Designing a minibinder for a DUF2513 protein

The target is a bacterial DUF2513 domain-containing protein.

Target sequence: MKRDLDLVRKLLLYFEEKPDDRAEECPLIEEYSSLEIKYHLLLMDEAGLLRCEREVTSTGRTIYVLPMSLTWQGHEFLEAARNNEFWRRAKAIVCDKSGALSFEMLKSVLLHLAKESI

Starting binder: MSYSDEYLERKIRALALKYGEYVKNPGVDTSPVREEFFEALYDYASKYMSRRKAERFAENYAEVGEENPDDPRDVARIALKRIRREKRRFERRR

Backbone model:
Amino acid sequence: MKRDLDLVRKLLLYFEEKPDDRAEECPLIEEYSSLEIKYHLLLMDEAGLLRCEREVTSTGRTIYVLPMSLTWQGHEFLEAARNNEFWRRAKAIVCDKSGALSFEMLKSVLLHLAKESI
Amino acid sequence: MSYSDEYLERKIRALALKYGEYVKNPGVDTSPVREEFFEALYDYASKYMSRRKAERFAENYAEVGEENPDDPRDVARIALKRIRREKRRFERRR
């Protein structure tokens, strides 16, 4: 499955609005399938943006994640990603440099832009 | 009349196994068994969740079963763990 950074941003906004840190089911986002959303929740947990309760097989393979809350880094990423102009600029910079979207590069560029805008 | 939790748990475990076998067989229409599995998940979840949450839950775990046909016992265990957690919350509300 392809990584969709706009879906990541939508999910960050969704979990910012969540009133507690209890594990919940994969949310519905209108333009995306359940499979796409679950894949991105796993990626966001692995990237340290989102705390999730992991469901694992007897062999230790993660087969489902239950999102709980944004991490500190998740909040910082969202603050930078919330600004549409910074978001558009960061995606353009990352795409031009690598010819593909790199999550770690995007995260770095967004945090840099947010820090300079203080 | 509602079915006992023990009956529903056995049904969910049995249907998780059956669905996994159907998904692994590319010549078989899986839709009827998928629907049975969804309904069993919904029937148990709806005892302890709102209708909307139970529908969402049942769809999510039917999909987990579809994606993990080689681990049907783990799929059932994880789904049942989730429902039992909601049951404990429900019972604490008095």

All structures and binding outcomes here come from computation, and none has been measured.

What does K47R do in the binder's second helix, where K47 makes no lasting contact with the target? The modelled interaction stays about the same, so the starting design remains the template, the best design so far and the basis for the next trial. Arginine also stays clear of the target, and keeping the charge probably leaves little changed.

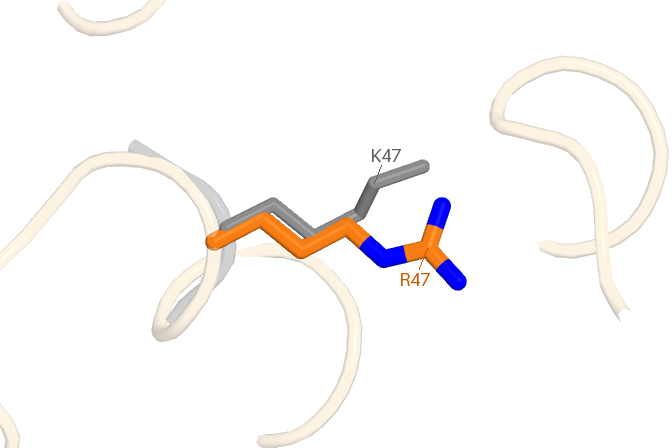
K47R has no target residue near enough to draw; close-ups show the old side chain in gray, the new one in orange and target residues in blue. Only one of the repeated predictions is pictured each time, with dashes for its possible hydrogen bonds; some don't hold up in repeat predictions, and the text doesn't count them.

Binder R89, in the fourth helix, rests against the target's R22 despite their like charges. Does R89T make a difference? The modelled interaction hardly changes. Threonine only grazes R22, so any relief from repulsion may be offset by lost packing.

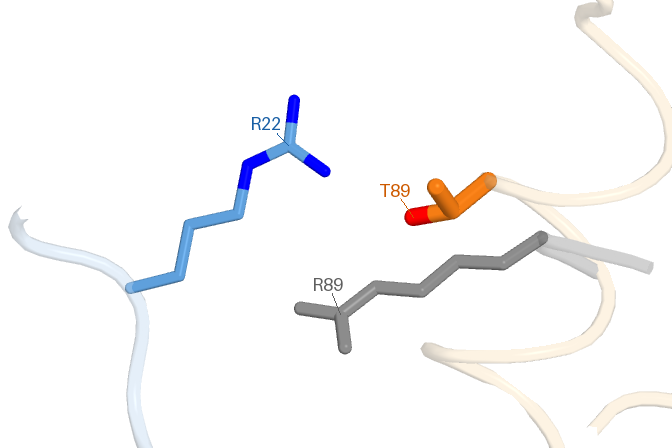
R89T beside target R22.

In the third helix, binder N60 hydrogen-bonds to target Y64. What follows from N60R? The modelled interaction holds level. Arginine lies against target C26 and hydrogen-bonds to its backbone and to target S34, while binder R82 loses its bond to the backbone of target A23. Gains and losses seem to cancel.

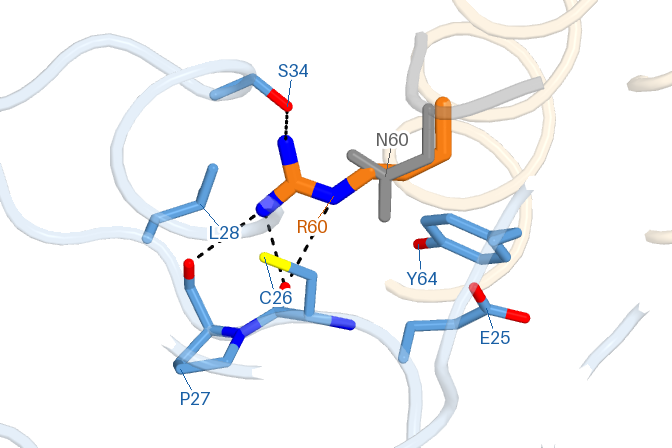
N60R with target C26, S34 and Y64.

Binder D74, in the fourth helix, touches target T57 and hydrogen-bonds to the backbone of target S58. How does D74N fare? The modelled interaction gets much weaker, and the binder can no longer be placed reliably. Asparagine has nearly the same shape, which suggests that aspartate's charge or its ability to accept hydrogen bonds matters at this target loop.

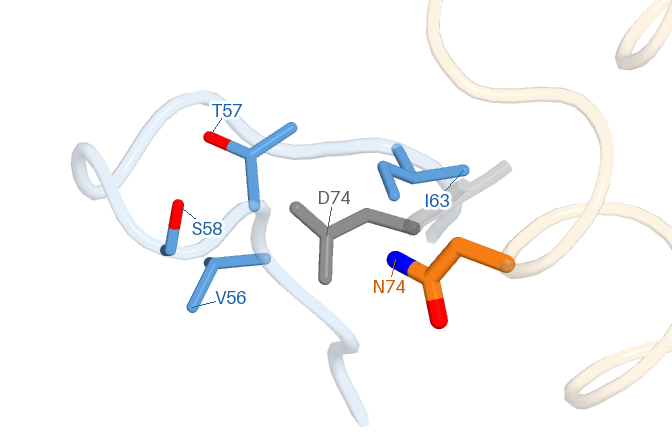
D74N near target V56, T57 and S58.

What about Y61F, at a third-helix tyrosine that leans on target Y64? The modelled interaction is essentially unchanged. Phenylalanine still meets Y64, so the hydroxyl looks dispensable. Elsewhere, binder N60 gains a hydrogen bond with target K38 and binder R82 reaches target L66, while binder E67, R82 and R89 lose their links to target K38, A23 and R22, respectively.

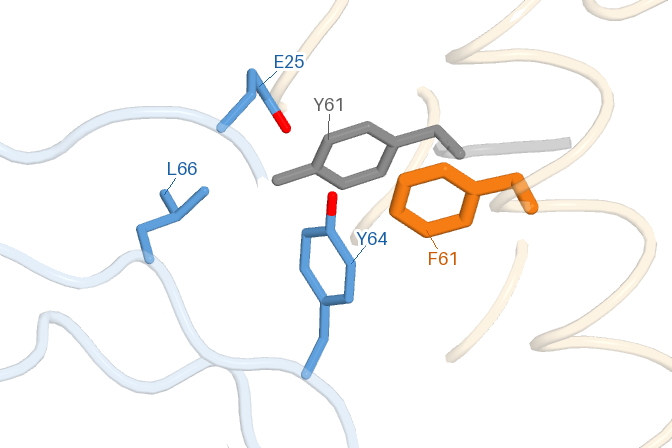
Y61F with target E25, Y64 and L66.

Binder D71, in the loop between the third and fourth helices, touches target T57 and forms a salt bridge with target R61. What happens with D71L? A far weaker modelled interaction results, with no dependable binding arrangement. Leucine cannot pair with arginine's charge and probably suits this polar patch poorly.

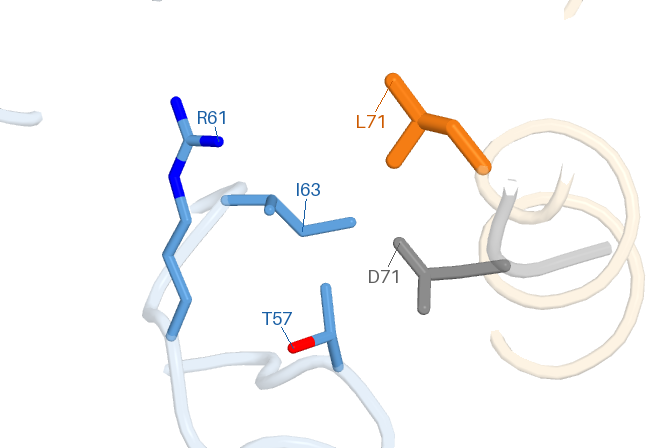
D71L near target T57, R61 and I63.

Binder R77 hydrogen-bonds from the fourth helix to the backbone of target V56. What does R77P bring? The modelled interaction gets weaker, and the binder's placement becomes uncertain. Proline cannot make that bond, but it also lacks the backbone NH that helps hold a helix together, so distortion may be the larger problem.

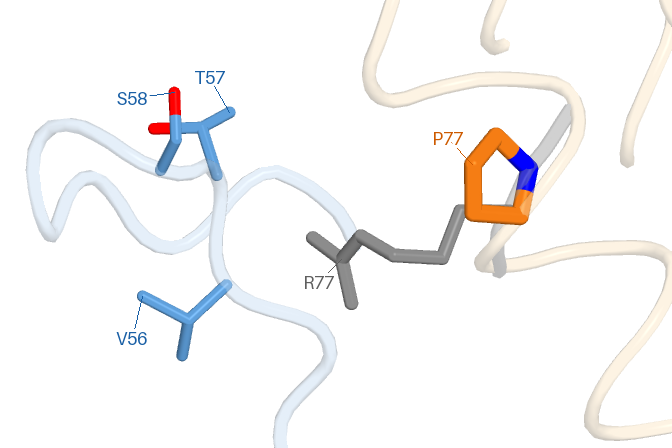
R77P alongside target V56, T57 and S58.

How does the template respond to D74F, which puts a ring where aspartate meets target T57 and the S58 backbone? The modelled interaction weakens sharply. No trustworthy pose emerges, plausibly because phenylalanine crowds the target loop while offering its backbone no hydrogen-bond partner.

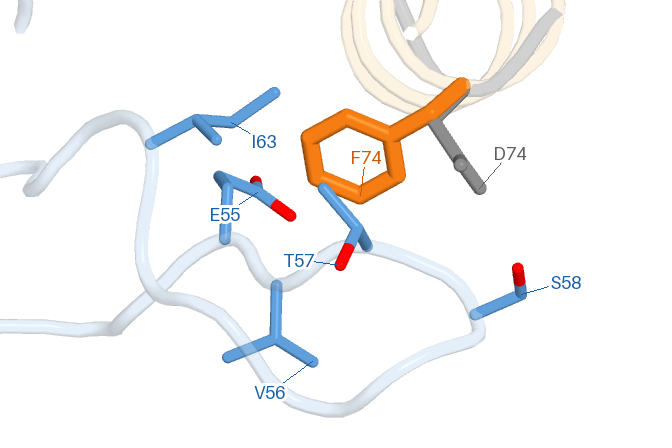
D74F laid onto the earlier design's pose, with target V56, T57 and S58.

And what of D74G, which removes the side chain that contacts target T57 and S58? The modelled interaction gets weaker, though less so than with asparagine or phenylalanine, and the pose is again unsettled. All of these swaps remove the carboxylate; glycine may cost less because it puts nothing unsuitable in its place.

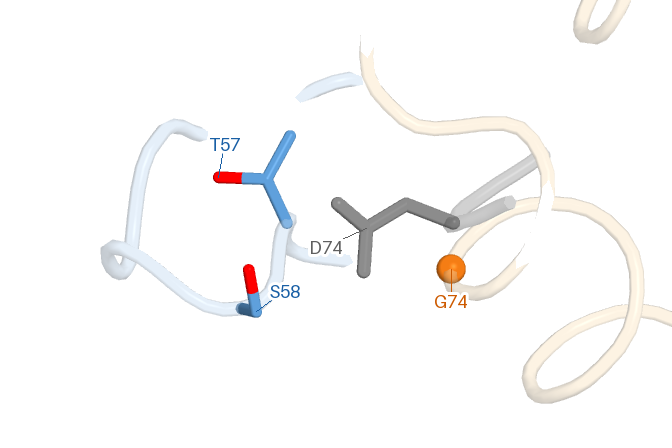
D74G next to target T57 and S58.

What comes of Y61G, which takes away the binder ring resting on target Y64? The modelled interaction gets stronger, and this design becomes the template. Glycine has no steady contact of its own. Binder R82 now hydrogen-bonds to target Y64 and touches L66, giving up the A23 backbone, while binder I78 parts from target I63. Since phenylalanine made no difference here, removing the ring may give neighbouring side chains room to settle.

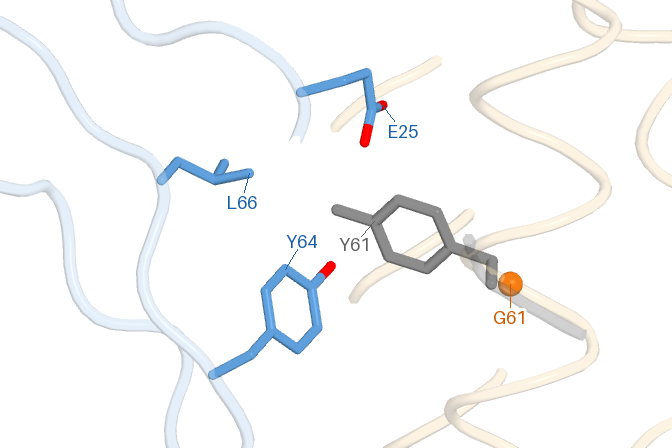
Y61G with target E25, Y64 and L66.

Binder E67, in the third helix, forms a salt bridge with target K38. Where does E67L lead? The modelled interaction stays close to the template's, and the swap is not kept. Leucine finds no regular partner, but binder N60 picks up a hydrogen bond to K38, which may compensate.

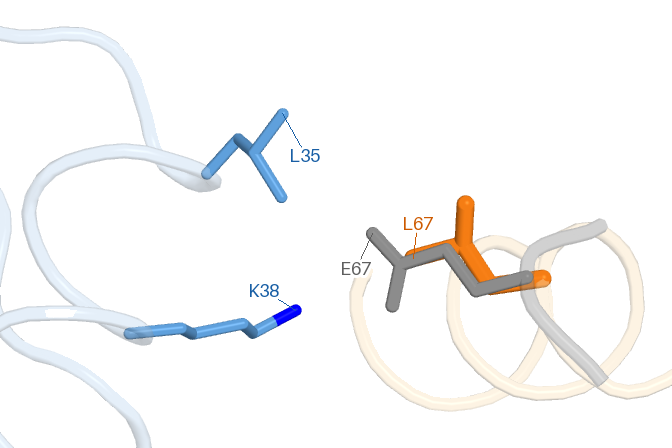
E67L near target L35 and K38.

In the binder's loop, N68 hydrogen-bonds to target R61 and sits against target I63. What is the effect of N68L? The modelled interaction weakens. Leucine keeps the I63 contact but cannot bond to R61; binder D71 also slips off target T57, and binder R82 loses its bond to target Y64. Although binder R56 gains packing against target E25, the amide seems to matter more, perhaps by positioning the loop.

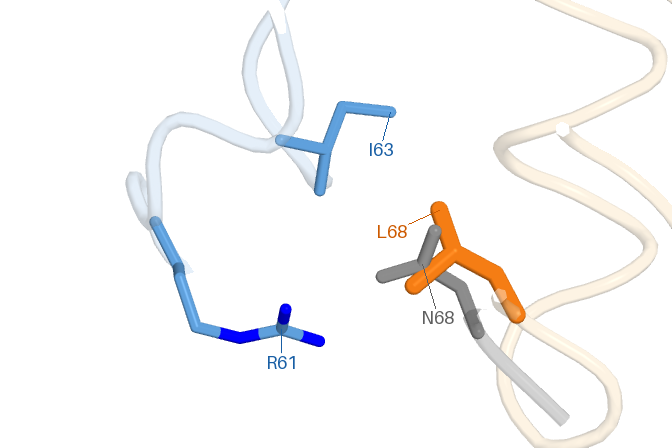
N68L beside target R61 and I63.

From the fourth helix, binder R82 forms a salt bridge with target E25, hydrogen-bonds to Y64 and touches L66. How does R82Y compare? It gives a weaker modelled interaction. Tyrosine merely brushes E25, probably because a rigid, neutral ring cannot reproduce arginine's flexible reach and positive tip.

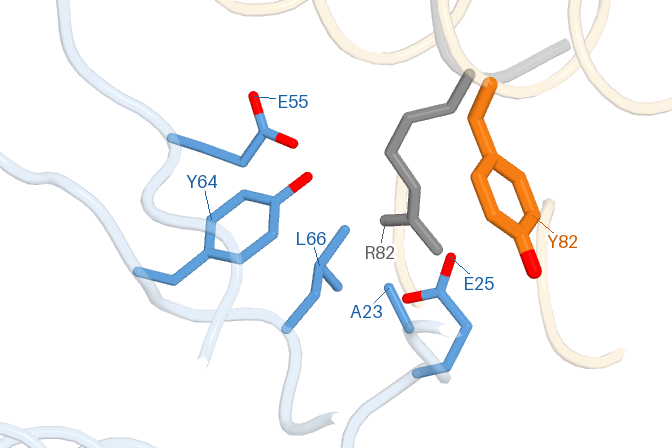
R82Y among target E25, E55, Y64 and L66.

In the present template, binder D74 nestles against target T57 and S58, hydrogen-bonding to the serine's backbone and side chain. What does D74L do? The modelled interaction becomes much weaker, leaving no reliable pose. Leucine branches as aspartate does but is nonpolar, which again points to the carboxylate as what this loop prefers.

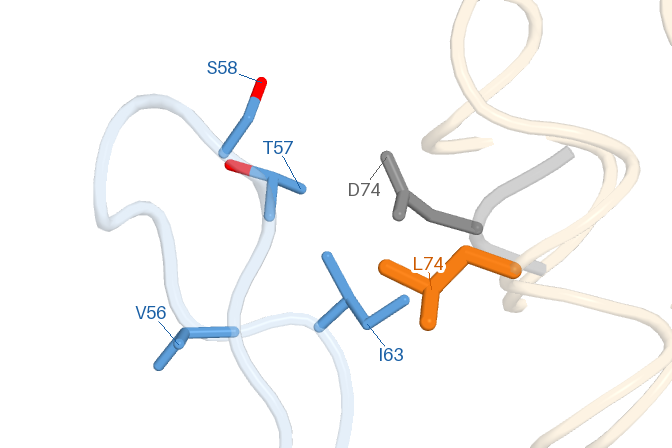
D74L with target V56, T57, S58 and I63.

Binder I78, in the fourth helix, lies against target E55 and Y64. What happens on making I78R? The modelled interaction gets far weaker, and where the binder sits is unclear. Arginine could in principle pair with E55, but its long, charged side chain probably fits badly where a compact hydrophobic one meets the target's strands.

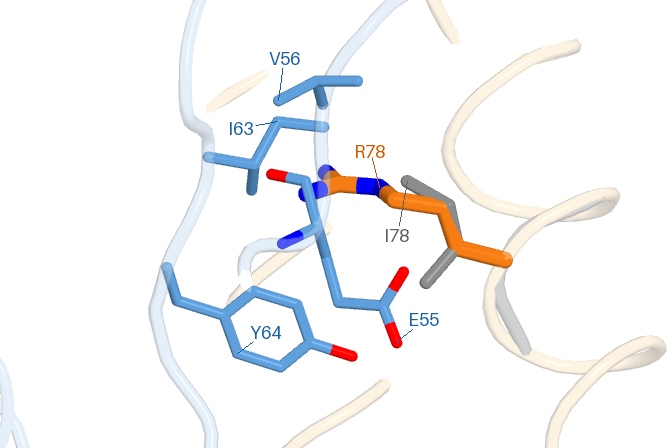
I78R laid onto the earlier design's pose, with target E55, I63 and Y64.

Does L80I matter, at a fourth-helix position with no persistent target contact? The modelled interaction gets stronger, and L80I joins Y61G in the template. Isoleucine does not engage the target either, so the contacts do not explain the gain. A change in the binder's own packing is one possibility.

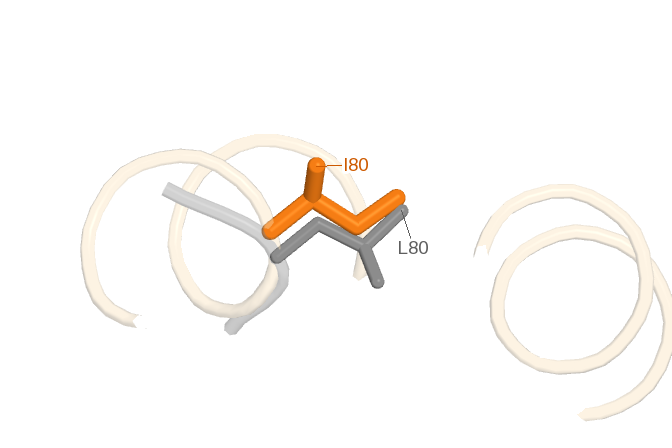
L80I, with no target residue close enough to show.

Further along that helix, binder R85 forms a salt bridge with target E53. How does R85Y turn out? The modelled interaction is about as strong as before, so the template keeps arginine. Tyrosine makes no stable contact, and binder E63 and R82 lose their polar links to target K38 and Y64. New packing, including binder F57 on target E25 and binder R82 on Y64, may balance the losses.

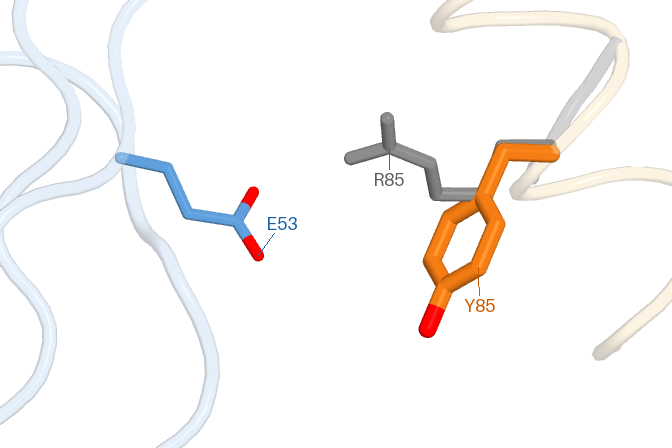
R85Y near target E53.

Binder E63, in the third helix, hydrogen-bonds to target S34 and forms a salt bridge with target K38. What results from E63N? The modelled interaction strengthens, and the template takes on this swap. Asparagine simply rests against S34, while binder R56 and F57 gain contact with target E25, and binder E59 with target L28. Hydrogen bonds from binder R56, R77 and R82 to target C26, V56 and Y64 disappear, so closer seating of the third helix may outweigh the lost polar links.

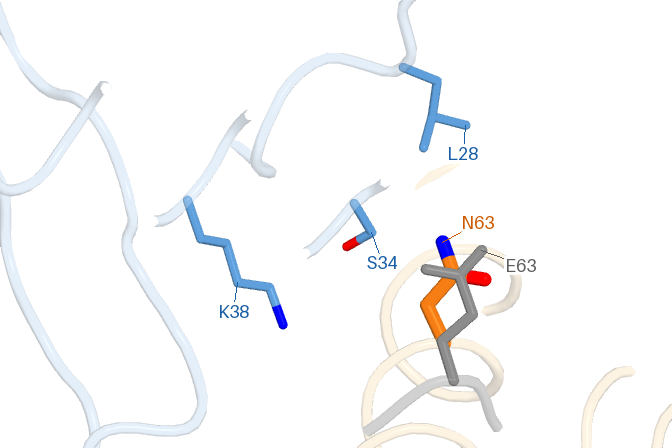
E63N with target L28, S34 and K38.

Binder E67 now hydrogen-bonds to target S34, touches L35 and forms a salt bridge with K38. What does E67W change? The modelled interaction gets weaker, and the swap is dropped. Tryptophan lies against the same residues without the polar bonds. Binder R77 and R82 regain their hydrogen bonds, but binder R56, E59 and N60 lose contacts with target E25, L28 and C26. As leucine was tolerated on an earlier template, bulk shifting the helix seems a likelier cause than lost charge alone.

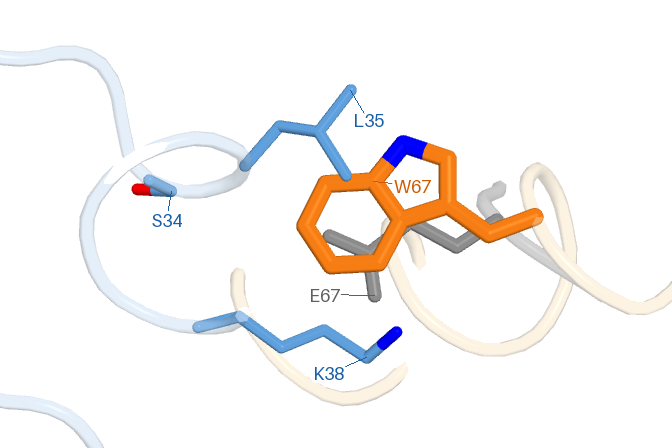
E67W beside target S34, L35 and K38.

The best design carries Y61G, E63N and L80I. Its modelled interaction is much stronger than the starting design's, and its interface is predicted with confidence.

Final binder: MSYSDEYLERKIRALALKYGEYVKNPGVDTSPVREEFFEALYDYASKYMSRRKAERFAENGANVGEENPDDPRDVARIAIKRIRREKRRFERRR

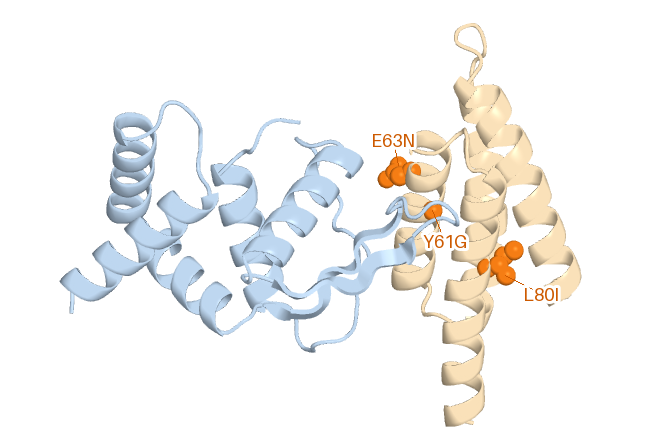
The whole final complex, with the target in pale blue, the binder in pale orange and side chains that differ from the start as orange spheres.

The predictions favor a binder that meets the target's T57, S58 and R61 loop with specific polar groups: aspartate at binder positions 71 and 74, and asparagine at 68. Every replacement tried at 74 weakens the modelled interaction, even the closely similar asparagine. Against the target's strands, the predictions favor compact, hydrophobic I78 on the binder, lying on target E55, I63 and Y64. They also favor binder R82, which pairs with target E25 while reaching across to Y64 and L66.

Along the binder's third helix, smaller side chains are favored at 61 and 63, namely glycine and asparagine, and glutamate suits 67. Isoleucine is preferred at 80 for reasons the contacts do not reveal. Binder positions 47, 60, 85 and 89 tolerate the swaps tried, so a visible contact is not always a necessary one. What the predictions advise against is leucine at 68 or 71, losing the carboxylate at 74, proline in the helix at 77, arginine at 78, and large aromatic rings at 67 or 82.